Side-chain swaps in a minibinder against a Burkholderia phage tail assembly protein

The starting design is a helical minibinder of 63 residues that rests three helices and their connecting loops against a phage tail assembly protein from Burkholderia. All structures and binding effects described here come from computation rather than measurement.

Target sequence, possibly one domain of the protein: MTDHDNTAPAAPEHPETLTLVLRKPIQMKGDTVAYSQLELREPTVDELDRSLKAGDTSLANNAALIAFITGIPVQAVRNLGKRDFEEAVTYLQGF

Starting binder sequence: SRRREIYRRMRREVIEARRRRGQPVSPAQERIILAWSDENAEEMARLELGEDYYLIFGRPLRR

This is the structural model for those sequences.
Amino acid sequence: MTDHDNTAPAAPEHPETLTLVLRKPIQMKGDTVAYSQLELREPTVDELDRSLKAGDTSLANNAALIAFITGIPVQAVRNLGKRDFEEAVTYLQGF
Amino acid sequence: SRRREIYRRMRREVIEARRRRGQPVSPAQERIILAWSDENAEEMARLELGEDYYLIFGRPLRR
């Protein structure tokens, strides 16, 4: 009996853009609008530089980067669930 | 009011700064930015504009 399916499939190429559907929508305080997805793309060097200056932790910097790319305010981005936040960060790091 | 106009300007200046950097702001992103609360607009303008924030709005920091 020989094994089948023992070679991992090739990973798909990193997409130029990603629409990340959130497990839990995020909402800004004082606003009735909720966000159910993130529209992500490759960050510019300027966005990366500004995100590295945004705070004192990698979490704060990554939240700012997501906010710069999506237009969603950083306070709302901080309300992302951990799994959604980490998926967004992983995608953005793959460029 | 003057306060409301300042916050509207903060939202617009963020959009214009992104366009000056050669980054098109999609209609969906523009709607998101224009819908920021006043508190979020000020925070995001400080983050997005960096040093240009004070040049544009002319408010010195209190020490």
């Amino acid at each position: 009996m020989t094994d089948h399916d023992n070679t991992a499939p090739a990973a798909p190429e990193h997409p130029e853009t990603l629409t990340l559907v959130l497990r839990k929508p995020i909402q800004m305080k004082g606003d009735t609008v909720a966000y159910s997805q993130l529209e992500l793309r490759e960050p510019t060097v300027d966005e990366l530089d500004r995100s590295l200056k945004a705070g004192d932790t990698s979490l704060a910097n990554n939240a700012a980067l997501i906010a710069f790319i999506t237009g969603i305010p950083v306070q709302a981005v901080r309300n992302l669930g951990k799994r959604d936040f980490e998926e967004a960060v992983t995608y953005l790091q793959g460029f | 009011s003057r306060r409301r106009e300042i916050y509207r300007r903060m939202r617009r200046e963020v959009i214009e700064a992104r366009r000056r950097r050669g980054q098109p702001v999609s209609p969906a992103q523009e709607r998101i930015i224009l819908a920021w609360s006043d508190e979020n607009a000020e925070e995001m303008a400080r983050l997005e504009l960096g040093e240009d924030y004070y040049l544009i709005f002319g408010r010195p920091l209190r020490r």

Binder helix 1 faces a charged patch. Its Arg18 and Arg21 form salt bridges with target Glu47 and Asp46, respectively, while lying near target Arg41 and Arg50. Binder Gln23, in the following loop, hydrogen-bonds to target Thr44. From helix 2 and the next loop, Gln29 and Trp36 bond to the target backbone at Ile69 and Gly71, and Ile32 rests on target Tyr35 and Gly71. Helix 3 lays Met44 and Leu47 across a nonpolar surface that includes target Phe68, Pro73 and Val74, and pairs Glu48 with target Arg50.

Each mutant is made from, and compared with, the best design so far, called the incumbent. All swaps are in the binder.

1. Asn40Asp + Glu43His is computed to be strongly favorable and becomes the incumbent. In helix 3, Asp40 rests on target Pro73 as asparagine did, while His43 only grazes target Val74 and Gln75, giving up glutamate's hydrogen bond to the latter. A negative charge effectively moves about one helical turn, but the contacts neither explain the gain nor assign it to one swap.

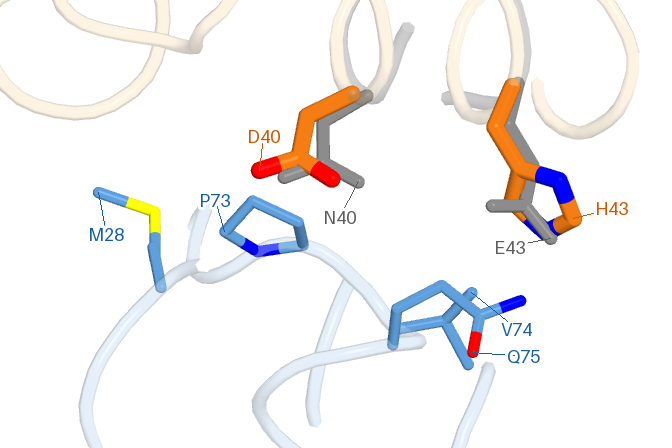
Asn40Asp + Glu43His near target Pro73, Val74 and Gln75, with old side chains gray, new ones orange and target residues blue. Each close-up shows one of several predicted models, with close polar atoms joined by dashes; the discussion ignores those that don't recur across predictions.

2. Arg18Gln is computed to be favorable and is carried forward. This helix 1 position gives up its salt bridge to target Glu47 and its bond to the backbone of target Phe68, while binder Gln23 picks up a hydrogen bond to Glu47. Removing a positive charge beside target Arg41 may outweigh the losses.

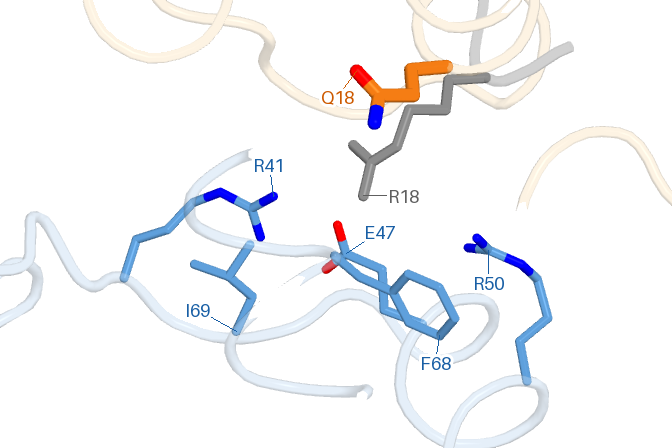
Arg18Gln with target Arg41, Glu47, Arg50 and Phe68.

3. For Ser37Glu, the computed effect is strongly unfavorable, and the incumbent stays. The loop serine lightly brushes target Lys29. Glutamate might be expected to pair with that lysine, but it finds no lasting partner and the binder sits differently. So small a lost contact does not explain the penalty.

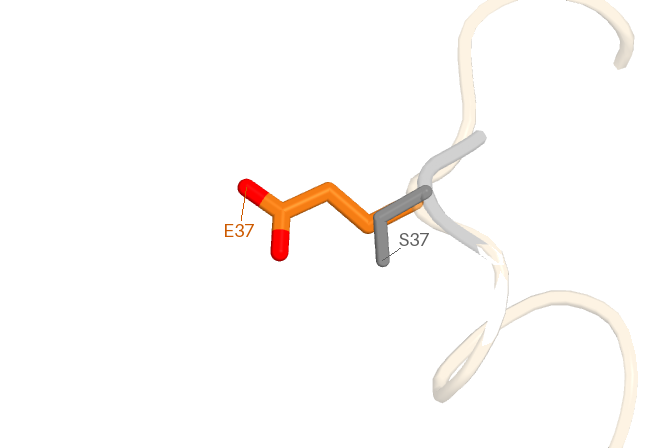
Ser37Glu, with the earlier binder superposed on the mutant's pose.

4. His43Ala + Met44Glu is computed to be highly unfavorable and is dropped. The mutant cannot be placed reliably on the target. In the incumbent, His43 makes only glancing contact, whereas Met44 covers target Pro73 and Val74. A carboxylate on that nonpolar surface is a plausible cause, although neither swap is tested alone.

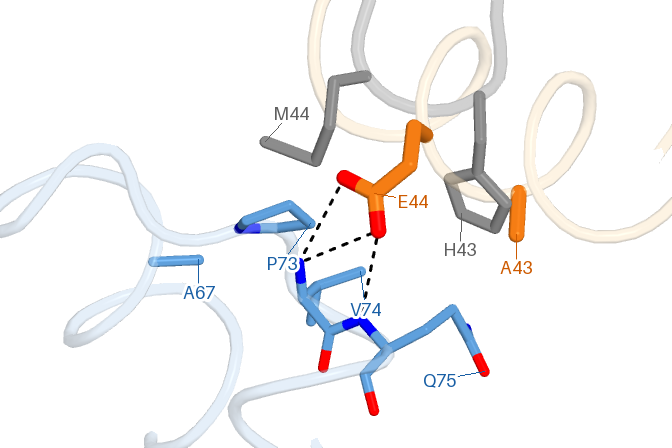
His43Ala + Met44Glu with target Ala67, Pro73, Val74 and Gln75.

5. Gln29Ile + Glu48Asp is computed to be strongly unfavorable and is not kept. No dependable binding geometry emerges. Isoleucine cannot reproduce the side-chain hydrogen bond that Gln29 now makes to the backbone of target Phe68, and aspartate shortens the acid that reaches target Arg50. Their shares of the loss are unresolved here.

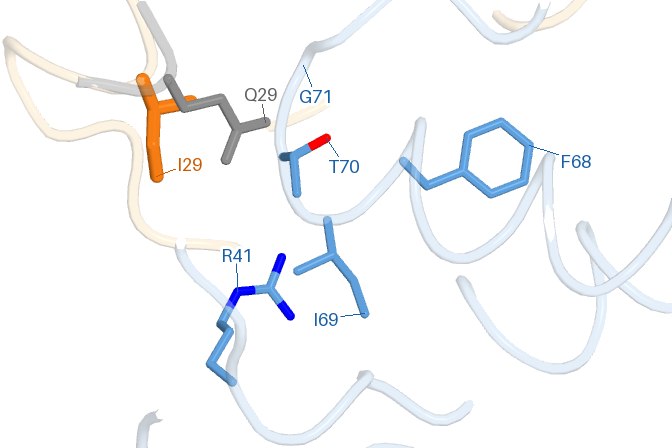
Gln29Ile overlaid on the incumbent's pose, near target Phe68, Ile69, Thr70 and Gly71.

6. Together, Glu39Asn + Leu47Thr are computed to be very unfavorable, leaving the incumbent in place. Before the swaps, these helix 3 residues supply a salt bridge to target Lys29 and a nonpolar contact with target Phe68; afterward, the binder's placement is uncertain. Losing the charge, the leucine's reach or both could be responsible.

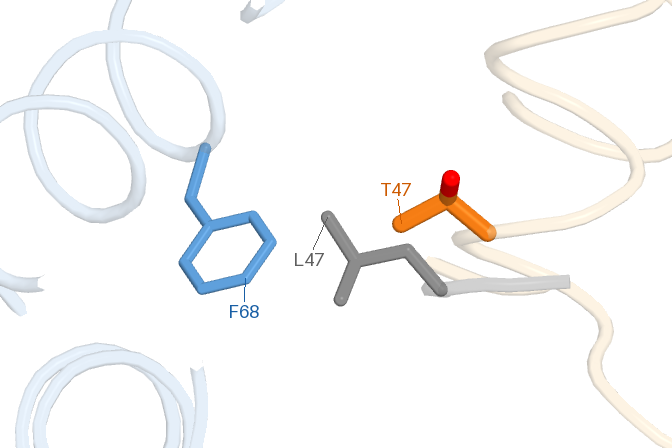
Leu47Thr beside target Phe68.

7. Gln23Lys is computed to be strongly unfavorable and is discarded. Lysine still lies against target Glu47, but it loses glutamine's hydrogen bond and forms no salt bridge in return. With target Arg41 and Arg50 nearby, this site may be poorly suited to a longer, positive side chain despite its acidic residues.

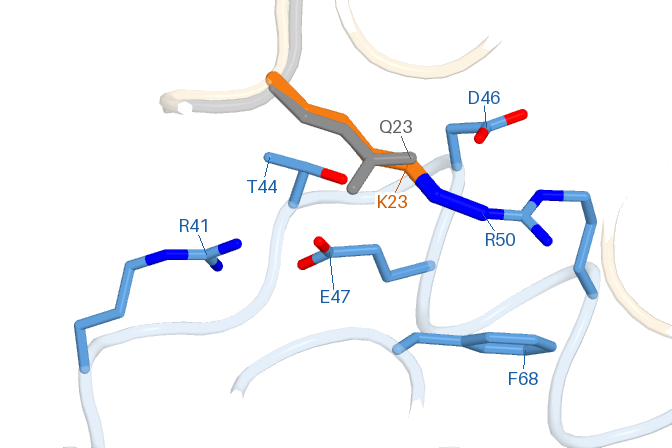
Gln23Lys among target Arg41, Asp46, Glu47 and Arg50.

8. The computed effect of Ala35Lys + His43Val is highly unfavorable, so neither swap is retained. Ala35, in helix 2, only skims target Met28, as His43 does target Val74 and Gln75, yet the mutant has no well-defined position on the target. These marginal contacts do not account for the result.

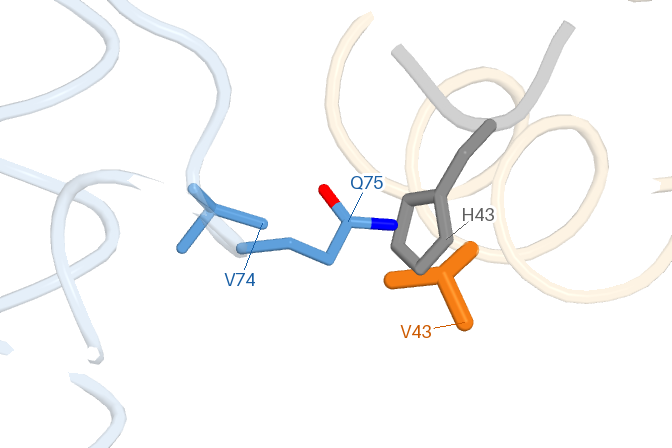
His43Val beside target Val74 and Gln75.

9. Gln29His + Tyr53Phe is computed to be favorable, and both swaps enter the incumbent. His29 stays against target Thr70 and Gly71, while its hydrogen bond goes to the target backbone at Ile69 instead of Phe68. Binder Arg21 also gains packing against target Asp46. Position 53, in helix 4, makes no persistent target contact with either residue. A compact polar ring may suit this stretch of backbone, though the pairing leaves the credit open.

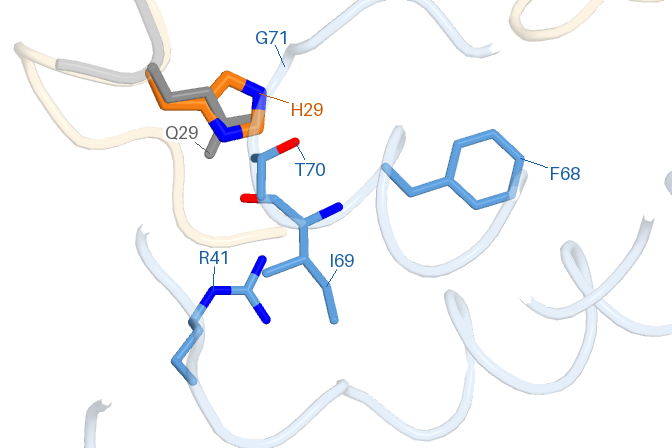
Gln29His with target Phe68, Ile69, Thr70 and Gly71.

10. Arg21Ala + Pro24Thr is computed to be very unfavorable and is set aside. Ala21 loses the salt bridge to target Asp46 and the packing against target Arg50, while Thr24 scarcely reaches target Arg41, on which the loop proline rested. Relief of repulsion from Arg50 apparently fails to offset thinner contact at the two sites.

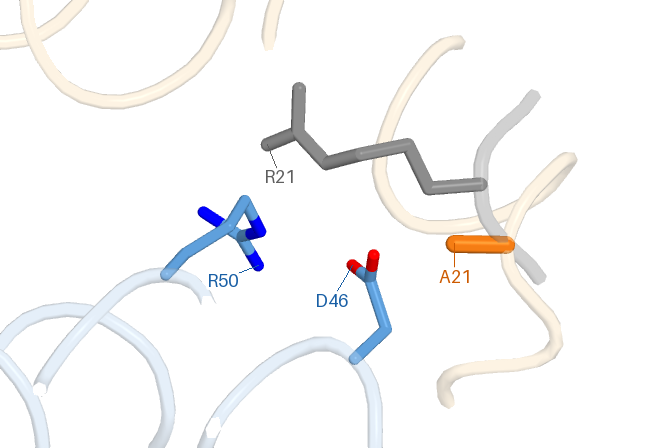
Arg21Ala beside target Asp46 and Arg50.

11. On its own, His29Tyr is computed to be strongly unfavorable, and histidine stays. Where His29 bonds to the backbone of target Ile69 and fits against Thr70 and Gly71, tyrosine yields no trustworthy complex. Its larger ring and more distant hydrogen-bond donor probably cannot fit so close to the target's main chain.

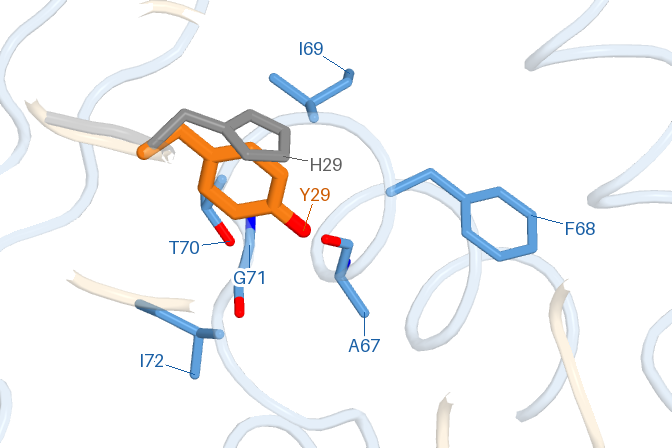
His29Tyr overlaid on the incumbent's pose, near target Ile69, Thr70 and Gly71.

12. Ile32Met + Glu48Asp is computed to be unfavorable and is not adopted. Met32 keeps contact with target Tyr35 and Gly71 but loses Ile72, suggesting that the branched isoleucine fills this site better. Asp48 preserves the salt bridge to target Arg50 and the contact with Phe68. That casts some suspicion on Gln29Ile in mutant 5, without showing that the shorter acid is harmless.

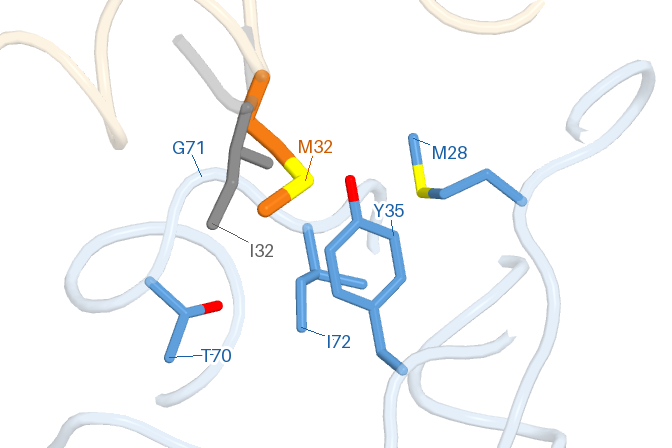
Ile32Met with target Met28, Tyr35, Gly71 and Ile72.

13. Gln23Tyr is computed to be highly unfavorable, and the incumbent stands. Tyrosine makes new hydrogen bonds to target Asp46 and Arg50, replacing glutamine's bonds to target Glu47 and the Phe68 backbone. Binder Arg21 meanwhile loses its packing against Asp46. The bulky ring may crowd its neighbor at a cost that the new bonds do not repay.

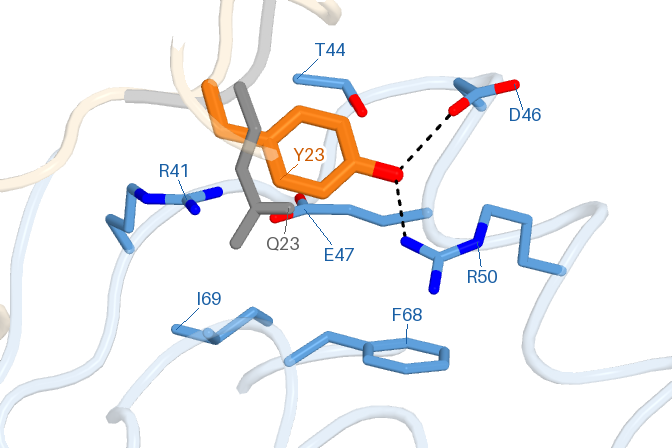
Gln23Tyr among target Asp46, Glu47, Arg50 and Phe68.

14. For Pro24Leu + Ile32Val, the computed change is strongly unfavorable, and both are dropped. Leu24 loses proline's contact with target Arg41, whereas the smaller Val32 still meets target Tyr35, Gly71 and Ile72. Losing proline's packing and its restraint on the loop is a reasonable explanation, but a looser fit at position 32 may contribute.

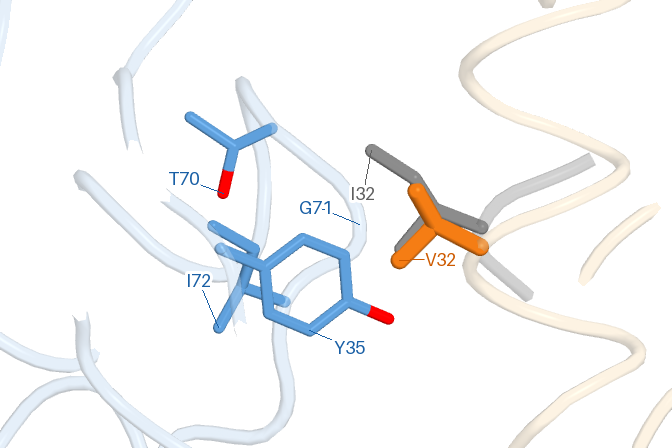
Ile32Val with target Tyr35, Thr70, Gly71 and Ile72.

15. Leu47Asn + Glu48Tyr is computed to be very unfavorable and goes no further. Both original residues lie against target Phe68, and Glu48 also pairs with target Arg50. The mutant has no reliable docked arrangement, perhaps because it puts a polar amide on an aromatic surface while replacing the acid with a bulky neutral ring.

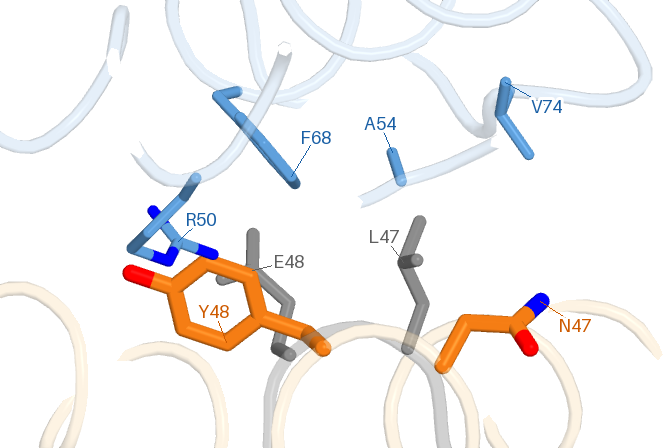
Leu47Asn + Glu48Tyr overlaid on the incumbent's pose, near target Arg50, Ala54, Phe68 and Val74.

16. Ala35Thr + Ser37Tyr is computed to be strongly unfavorable and is rejected. Ala35 has no regular target partner and Ser37 only brushes target Asp31, yet the mutant's placement is unresolved. The contacts offer no explanation, although larger side chains could disturb helix 2 and the adjoining loop.

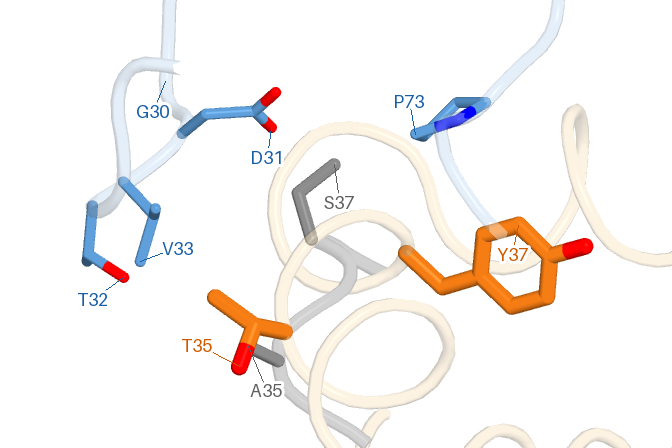
Ala35Thr + Ser37Tyr overlaid on the incumbent's pose, near target Gly30, Asp31, Thr32 and Val33.

17. Gln23Ala + Ala35His is computed to be favorable and becomes the incumbent. Ala23 gives up the hydrogen bonds to target Glu47 and the Phe68 backbone, and only grazes target Arg41, Thr44 and Glu47. His35, like alanine, makes no lasting target contact. The contacts do not explain the gain, and neither swap is isolated. Alongside the lysine and tyrosine mutants, the result suggests that modest size matters more than hydrogen bonding at position 23.

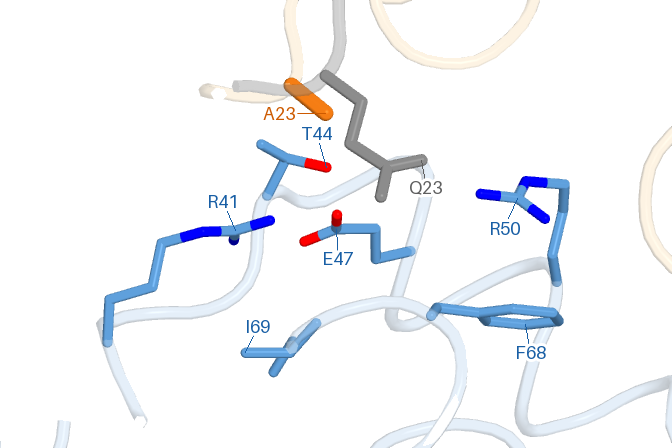
Gln23Ala with target Arg41, Thr44, Glu47 and Phe68.

18. Arg21Ile + Glu48Gln is computed to be roughly neutral, so the incumbent is retained. The salt bridges to target Asp46 and Arg50 both disappear. However, Ile21 lies against target Asp46 and Glu47, and Gln48 stays on target Phe68 and makes a backbone-mediated hydrogen bond with Arg50. Binder Gln18 also gains bonds to Glu47 and the Phe68 backbone. Packing and neutral hydrogen bonds seem able to replace the charge pairs.

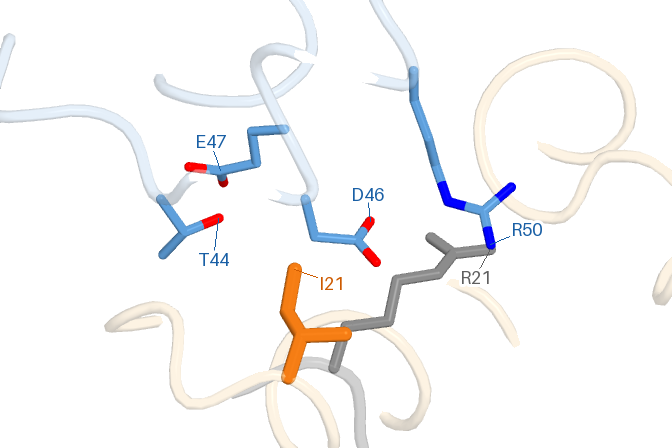
Arg21Ile with target Thr44, Asp46, Glu47 and Arg50.

19. Arg21Trp + His29Tyr is computed to be highly unfavorable and is not carried forward. The swaps replace the partners of target Asp46 and the Ile69 backbone, and no credible complex results. His29Tyr had this effect alone in mutant 11, so little can be inferred about tryptophan at position 21.

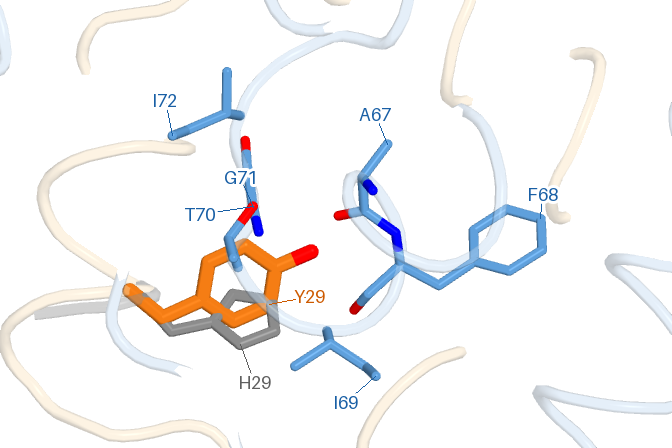
His29Tyr overlaid on the incumbent's pose, beside target Ala67 through Ile72.

The best design overall is mutant 17, which carries Arg18Gln + Gln23Ala + Gln29His + Ala35His + Asn40Asp + Glu43His + Tyr53Phe. Relative to the start, this set is computed to be strongly favorable, and the interface is predicted with confidence.

Final binder sequence: SRRREIYRRMRREVIEAQRRRGAPVSPAHERIILHWSDEDAEHMARLELGEDFYLIFGRPLRR

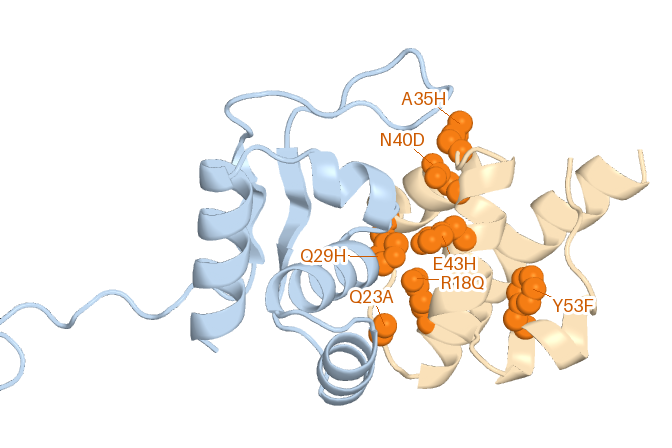
The final complex, with the target pale blue, the binder pale orange and side chains that differ from the start as orange spheres.

The predictions favor a binder that fits closely along the target from Phe68 to Val74. Position 29 suits a compact hydrogen-bond donor, here histidine, directed at the backbone of target Ile69. Position 32 suits a branched hydrophobic residue, here isoleucine, against target Met28, Tyr35, Gly71 and Ile72. Nonpolar Met44 and Leu47 cover target Pro73, Val74 and Phe68, although the evidence at positions 32, 44 and 47 comes from paired swaps. Binder Ile33 and Trp36, neither of them varied, meet target Gly71, and Trp36 joins Asp40 on target Pro73. Asp40 and His43 are favored as a pair.

Around the target's charged residues, the predictions favor keeping side chains in contact: binder Arg21 with target Asp46, Pro24 with target Arg41, Glu39 with target Lys29, and Glu48 with target Arg50 and Phe68. The charges at 21 and 48 appear jointly replaceable when packing survives. Neutral glutamine is preferred to arginine at 18, and a small residue serves at 23.

The predictions argue most directly against lysine or tyrosine at 23, tyrosine at 29 and glutamate at 37. With less certainty, they also discourage replacing Pro24 or putting polar side chains at 44 and 47.